Target, a Post-SET domain-containing protein from Actinomycetota: MSNDVSELQERAGENESRYRNLNERMEPHNAVHVWVDPPMPDWVCECASTECMNPVRLTLAEYEAVRAEATHFFVVPGDDHLSLAVEHVIERHERYWVVQKIGEAAEVSEELDPRS

Starting minibinder: QPLSQAEIVRRFRRAMREAARAAREIERSGKESPSSRAYLSMALFAEAQYEKSGGRPPLSLLERAERARRELERLLQ

Co-folded model of the target and the binder:
Amino acid sequence: MSNDVSELQERAGENESRYRNLNERMEPHNAVHVWVDPPMPDWVCECASTECMNPVRLTLAEYEAVRAEATHFFVVPGDDHLSLAVEHVIERHERYWVVQKIGEAAEVSEELDPRS
Amino acid sequence: QPLSQAEIVRRFRRAMREAARAAREIERSGKESPSSRAYLSMALFAEAQYEKSGGRPPLSLLERAERARRELERLLQ
């Protein structure tokens, strides 16, 4: 199957774009609230795993910084949340890592970006 | 450490119950509380986590939770 890697990259980009859409649905409600206790909202981990149920905590400013680039996504820290065939880690924070999609996964992520 | 599936379900049910309570309080008082938007955010997060997992709560719970979330969302317009 000559296109197996390409299919994996497309599916990974589609999955993580779907989770980005869930977070984007929450964003307007999170943005209008003053976060004191808790100090920031929970967001859906944007890793490709459909079994990941862990929340990720980002302030609104941190969330918007990730959304500024269509190929950037955030995940729970840890190698278990990475798909190194389709992404690499570009930032490591205590509460979350930022990954950048590469190859066809990046192209899919750009096509599906609700902000473009 | 990741939350267990059972704990996530429990948090989903709590979030929906609090959203319904918040909606009833707004209807009774005619005013939203400062915490009402946090409850809406928690309800939306719980729905998103269920959707990500490919699982759905039992149909009767899902119908009640969506009604409570939609009503709170409408009242906060």

All structures here are computed, and every effect on binding is a prediction drawn from them, not a measurement.

## Mutant 1: R37->Q

The starting design is the first template, the best design so far against which a mutant is compared. R37->Q changes a residue in binder helix 2 that rests against target V32. Predicted affinity is about the same, and the template is retained. Glutamine keeps the V32 contact, suggesting that the positive charge is dispensable. The binder shifts, and its P58 meets target M53 in place of its I8.

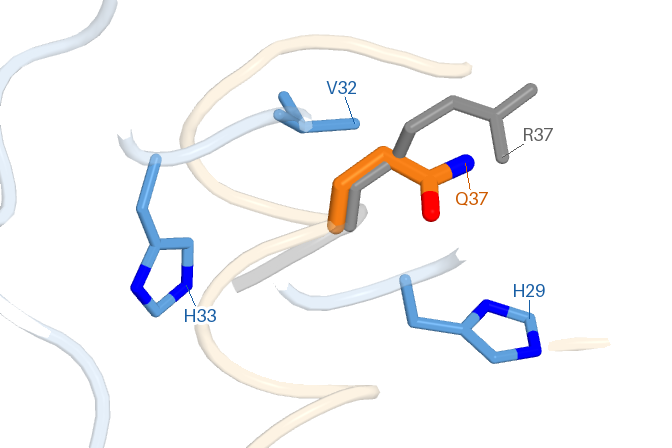
R37->Q near target H29, V32 and H33, with the old side chain in gray, the new one in orange and target residues in blue. Only one of the repeated predictions is pictured each time, with dashes for its possible hydrogen bonds; the description keeps to bonds found in a majority of the models.

## Mutant 2: Q49->V + Y50->F

In helix 2, binder Q49 lies against target M53 and hydrogen-bonds to its backbone, while Y50 has no consistent partner. The mutant is a comparable predicted binder and is not adopted. V49 keeps the packing without the hydrogen bond, and F50 remains unengaged. In a shifted pose, binder R64 gains a salt bridge to target D42, while binder L40 and L44 lose target H29 and M26, respectively. These gains and losses may cancel.

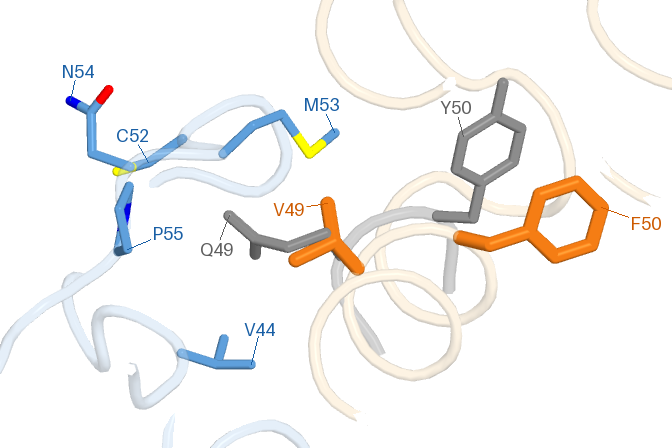
Q49->V + Y50->F with target V44, C52, M53, N54 and P55.

## Mutant 3: L3->H + F45->R

Binder L3, in a loop, only grazes target N54, whereas F45 in helix 2 contacts target M26, D42, W43, V44 and P55. The mutant is expected to be a far weaker binder. No reliable bound arrangement emerges. Placing a charge in the largely nonpolar patch around position 45 is the likelier cause, although the two mutations are not separated.

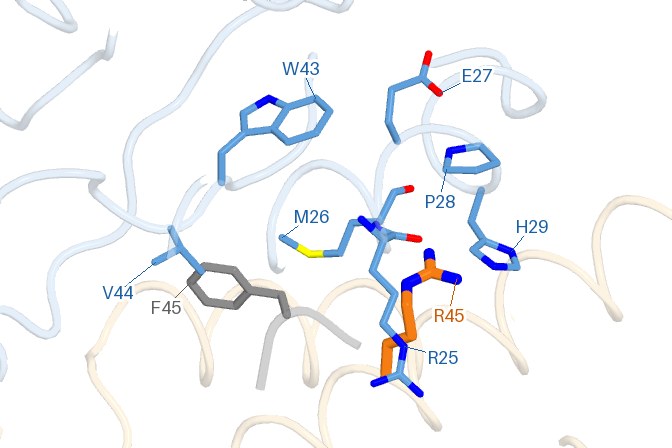
F45->R laid onto the template's pose, with target R25, M26, H29, W43 and V44.

## Mutant 4: F45->L

This mutation exchanges the same aromatic ring, seated among target M26, D42, W43, V44 and P55, for a smaller aliphatic group. Predicted affinity is much higher, and the mutant becomes the template. L45 keeps all these partners except P55. Binder A48 now reaches target M26, and binder K52 adds target T50 and a hydrogen bond to the S49 backbone, although binder I8, R37 and S41 each lose a contact. Leucine may let helix 2 settle more favorably while still covering the hydrophobic patch.

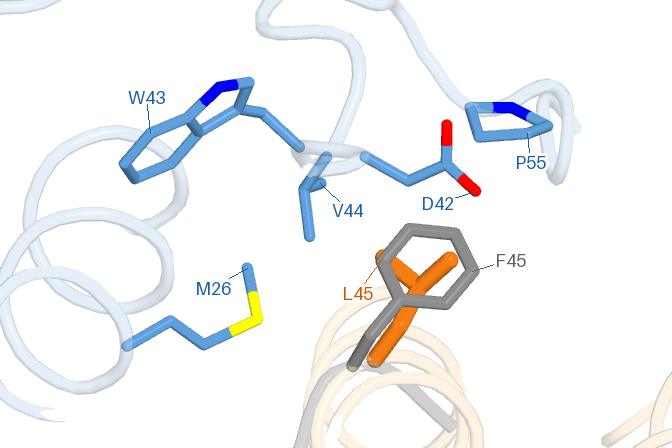
F45->L among target M26, D42, W43, V44 and P55.

## Mutant 5: L45->I

Binder L45, which touches target M26, D42, W43 and V44, is replaced by its isomer. The modelled interface deteriorates sharply. I45 no longer reaches target V44. Because size and hydrophobicity hardly change, shape is the probable explanation: isoleucine branches next to the backbone and presents less bulk at its tip.

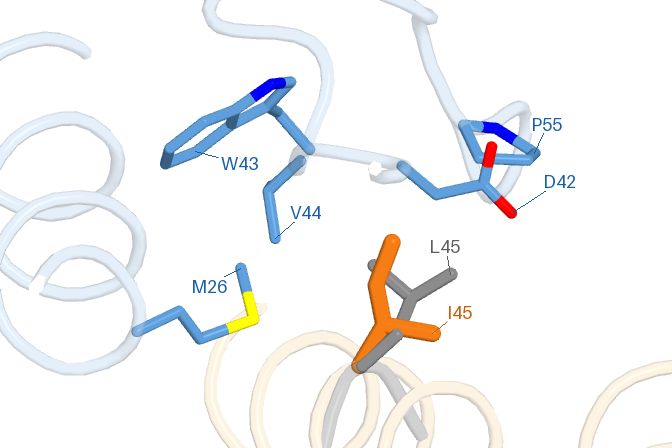
L45->I among target M26, D42, W43, V44 and P55.

## Mutant 6: Q49->L + L61->V

Binder Q49 contacts target M53 and hydrogen-bonds to its backbone, and L61 in helix 3 just brushes the same methionine. The mutant is a better predicted binder, and both mutations enter the template. L49 gives up the hydrogen bond but spans target V44 and M53, while V61 settles against M53. Binder S41 regains a hydrogen bond to target N30, and binder R64 pairs with target D42. Broader hydrophobic coverage plausibly helps, but neither mutation can be credited alone.

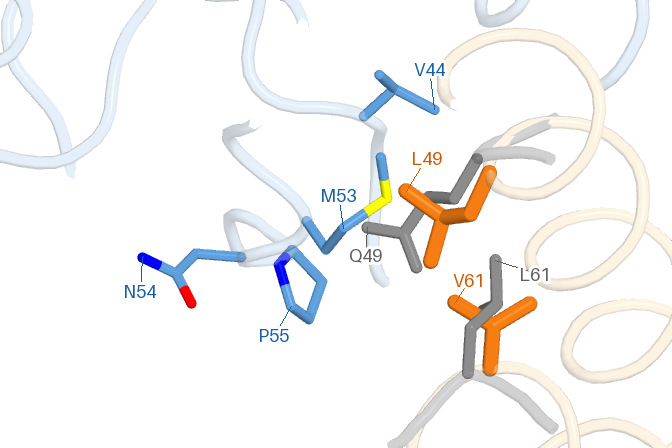
Q49->L + L61->V with target V44, M53, N54 and P55.

## Mutant 7: L49->I + E51->Q

Binder L49 spans target V44 and M53, while E51, also in helix 2, leans on target L22 and forms a salt bridge with target R25. Predicted affinity is much lower. I49 retains only M53 and Q51 only L22, and binder K52 loses its hold on target S49 and T50. Reduced packing, loss of the charge pair or both could be responsible.

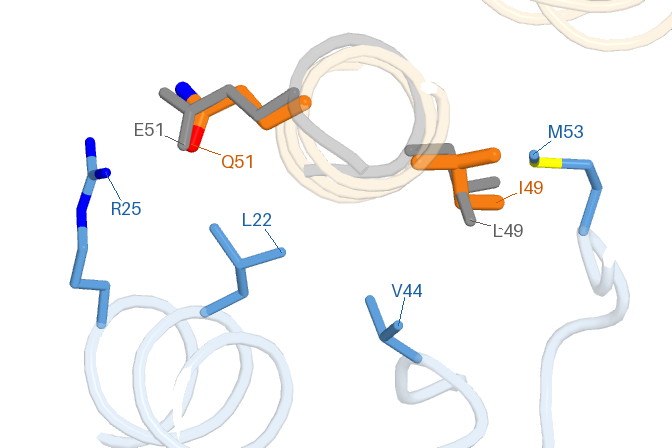
L49->I + E51->Q with target L22, R25, V44 and M53.

## Mutant 8: A48->W

The methyl group of binder A48, in helix 2, sits against target L22. With tryptophan here, the design is a far poorer predicted binder. It cannot be placed on the target with confidence. The helix probably passes too close to the target at this point to accommodate an indole ring.

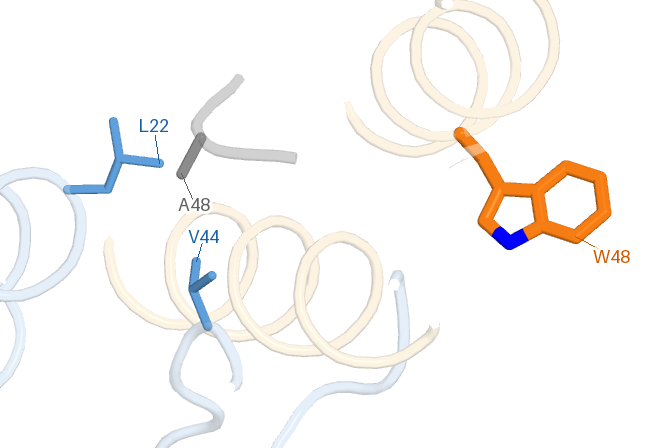
A48->W laid onto the template's pose, with target L22 and V44.

## Mutant 9: R37->V + K52->I

Binder R37 makes a backbone hydrogen bond to target H29. Binder K52, farther along helix 2, touches target Y19, T50 and M53 and hydrogen-bonds to the backbone of C45, S49 and C52. The double mutant is expected to be a much weaker binder, and its position on the target is uncertain. An isoleucine side chain cannot donate lysine's hydrogen bonds, a likely cause, though V37 may also contribute.

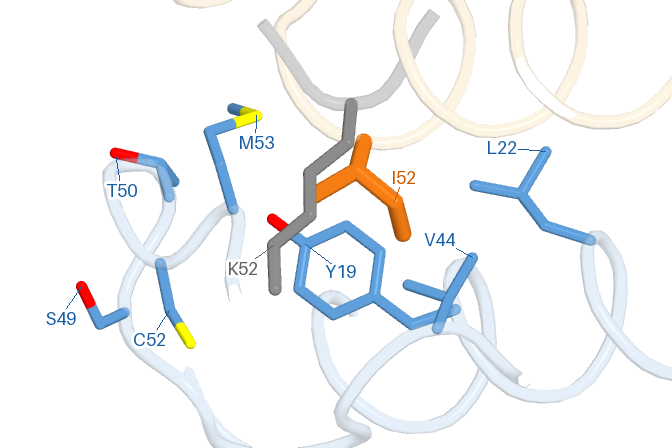
K52->I laid onto the template's pose, with target Y19, S49, T50, C52 and M53.

## Mutant 10: K52->R

This mutation preserves the positive charge of binder K52, whose amine bonds to the backbone of target C45, S49 and C52. Predicted affinity is far lower. R52 keeps those bonds, adds one to target C47, and trades packing against target T50 for V44 and C52. The contacts do not explain the loss; the broad guanidinium group may fit the site less comfortably than a compact amine.

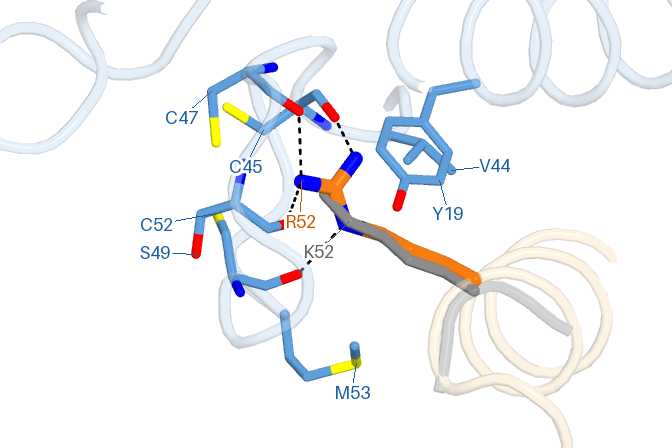
K52->R with target Y19, V44, C45, C47, S49, C52 and M53.

## Mutant 11: R37->A + E51->D

Both mutations shorten binder side chains: R37 has a backbone hydrogen bond to target H29, and E51 engages target L22 and R25. The modelled interface improves, making this mutant the template. A37 keeps the backbone bond and adds target H33, while D51 keeps the R25 salt bridge but leaves L22. The bridge between binder R64 and target D42 disappears. Shorter side chains may secure the useful interactions with less flexibility to lose, although their separate contributions are unknown.

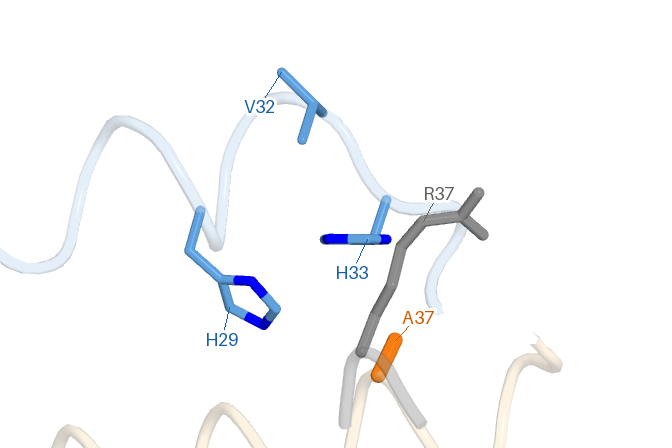
R37->A near target H29, V32 and H33.

## Mutant 12: S41->T + L49->V

Binder S41, in helix 2, hydrogen-bonds to target N30 and touches W35, and binder L49 covers target V44 and M53. The result is a much poorer predicted binder, with no dependable model of the complex. Threonine's extra methyl may crowd its site, and valine may fall short of target V44, as it does in mutant 2. There, however, it replaces a glutamine that also lacks this contact.

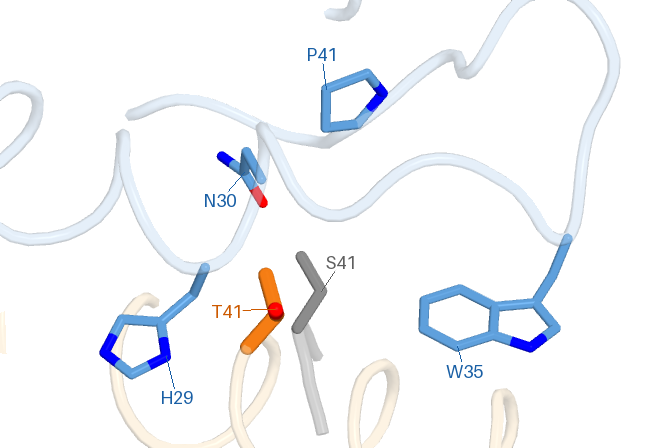
S41->T with target H29, N30, W35 and P41.

## Mutant 13: L49->E

Glutamate replaces the binder leucine that lies across target V44 and M53. The modelled interface deteriorates markedly. E49 touches only M53, and binder A37 moves from target H29 and H33 to V32. A carboxylate is costly to remove from water, and these nonpolar neighbors probably offer little in return.

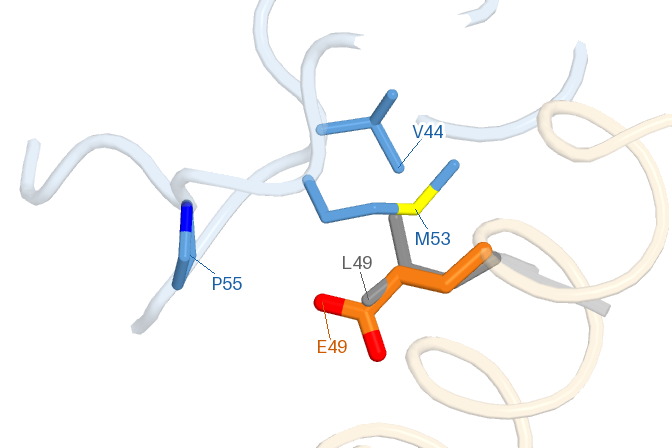
L49->E with target V44, M53 and P55.

## Mutant 14: A48->E

In the current template, binder A48 contacts target M26. Predicted affinity is much lower with glutamate in its place, and no well-defined binding mode is found. As with tryptophan, the added bulk probably does not fit, and burying a charge beside methionine may add to the penalty.

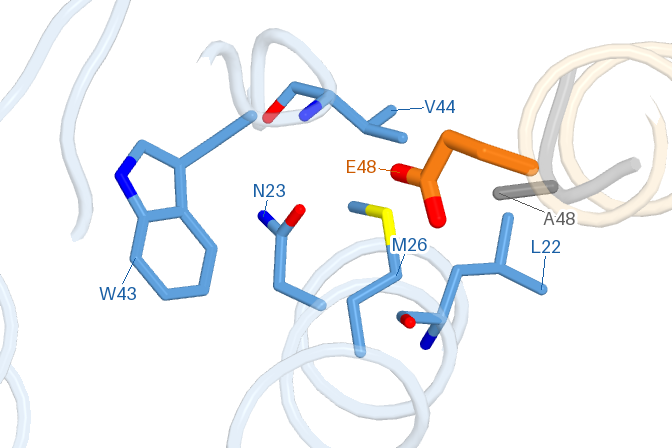
A48->E laid onto the template's pose, with target L22, N23, M26, W43 and V44.

## Mutant 15: L40->T + K52->V

Binder L40, in helix 2, rests on target H29, while binder K52 touches target Y19 and T50 and bonds to the backbone of S49 and C52. This mutant is expected to be a far weaker binder. Its placement on the target is unresolved. Valine lacks lysine's reach and amine, and both new residues favor helices less than those they replace, so either mutation could matter.

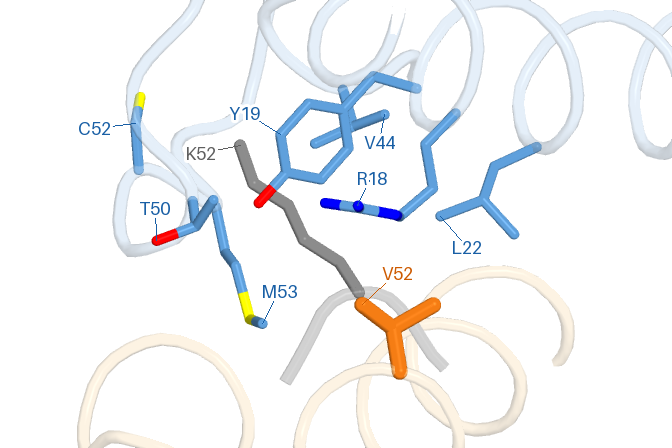
K52->V with target Y19, V44, T50, C52 and M53.

## Mutant 16: L49->A

Binder L49, the partner of target V44 and M53, is trimmed to a methyl group. The mutant is a far poorer predicted binder and yields no convincing complex. Alanine suits a helix and adds neither charge nor bulk, so the loss most likely reflects the hydrophobic packing that leucine supplies.

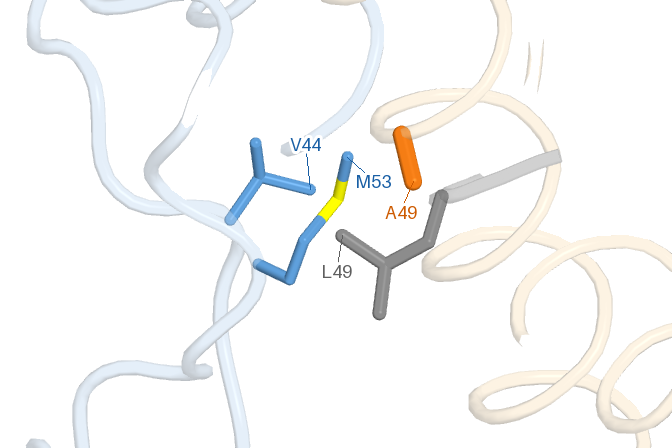
L49->A with target V44 and M53.

## Mutant 17: A48->R + D51->T

Binder A48 touches target M26, and binder D51 forms the salt bridge to target R25. Predicted affinity is sharply lower. R48 lies against target L22 and M26 but brings its positive charge near R25, while T51 touches L22 and cannot form the bridge. Exchanging attraction for repulsion is a plausible cause, perhaps compounded by crowding at position 48.

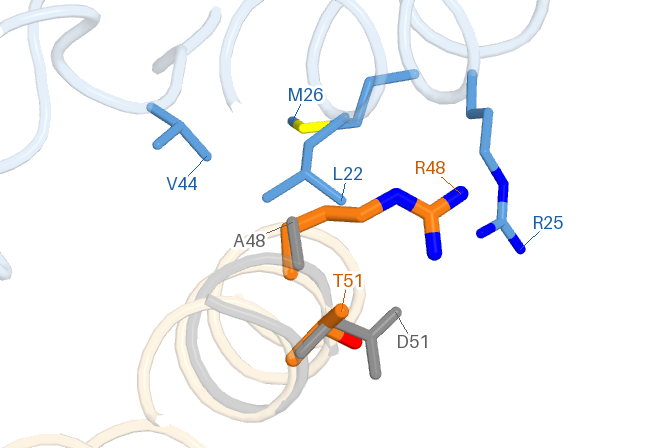
A48->R + D51->T with target L22, R25, M26 and V44.

## Mutant 18: A37->T + A48->I

Two binder alanines become branched residues: A37, which engages target H29 and H33, and A48, which touches target M26. The modelled interface deteriorates greatly. T37 contacts target V32 instead, and I48 meets both L22 and M26. Meanwhile binder L40, L49 and D51 lose target H29, V44 and R25, respectively. Extra bulk at position 48 may displace the helix, consistent with the other substitutions there, though T37 could share responsibility.

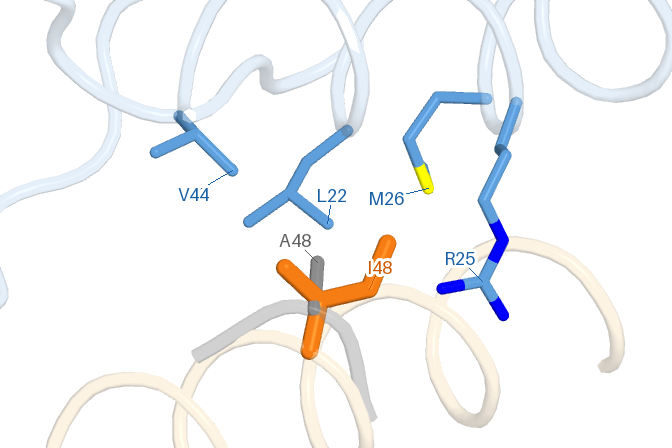
A48->I with target L22, R25, M26 and V44.

## The final design and the target's preferences

The best design is mutant 11, which carries R37->A + F45->L + Q49->L + E51->D + L61->V. It is expected to be a much stronger binder than the starting design, and its interface is modelled with confidence.

Final sequence: QPLSQAEIVRRFRRAMREAARAAREIERSGKESPSSAAYLSMALLAEALYDKSGGRPPLSVLERAERARRELERLLQ

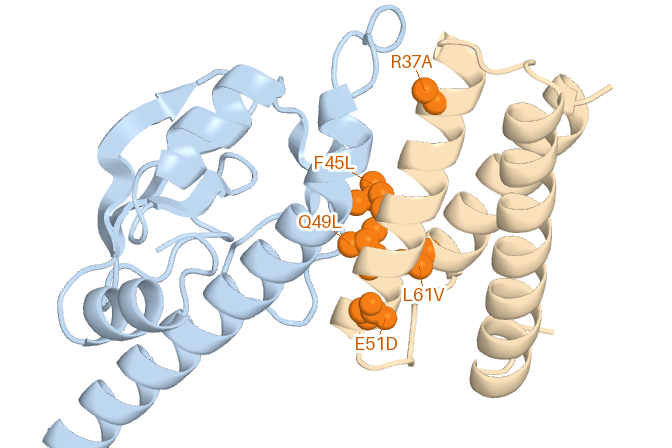
The final complex, with the target in pale blue, the binder in pale orange and side chains that differ from the start as orange spheres.

The predictions favor a binder whose helix 2 presents a closely fitted hydrophobic center. Leucine is preferred at binder position 45, against target M26, D42, W43 and P55, and at position 49, across target V44 and M53. Alanine suits the apparently tight space at position 48. Binder L40 and L44 extend the packing over target H29 and M26, and binder P58 and V61 flank target M53.

Around this center, the models favor lysine at binder position 52 for the backbone of target S49 and C52, an acidic residue at 51 for target R25, and serine at 41 for target N30. Position 37 does not need a charge and accepts alanine. The evidence for positions 40, 41, 51 and 61 comes only from paired mutations.

The predictions argue against enlarging binder position 48, placing charge at 45, 48 or 49, and shortening L49. Even conservative exchanges call for care, since isoleucine or phenylalanine for L45 and arginine for K52 all give much lower predicted affinity.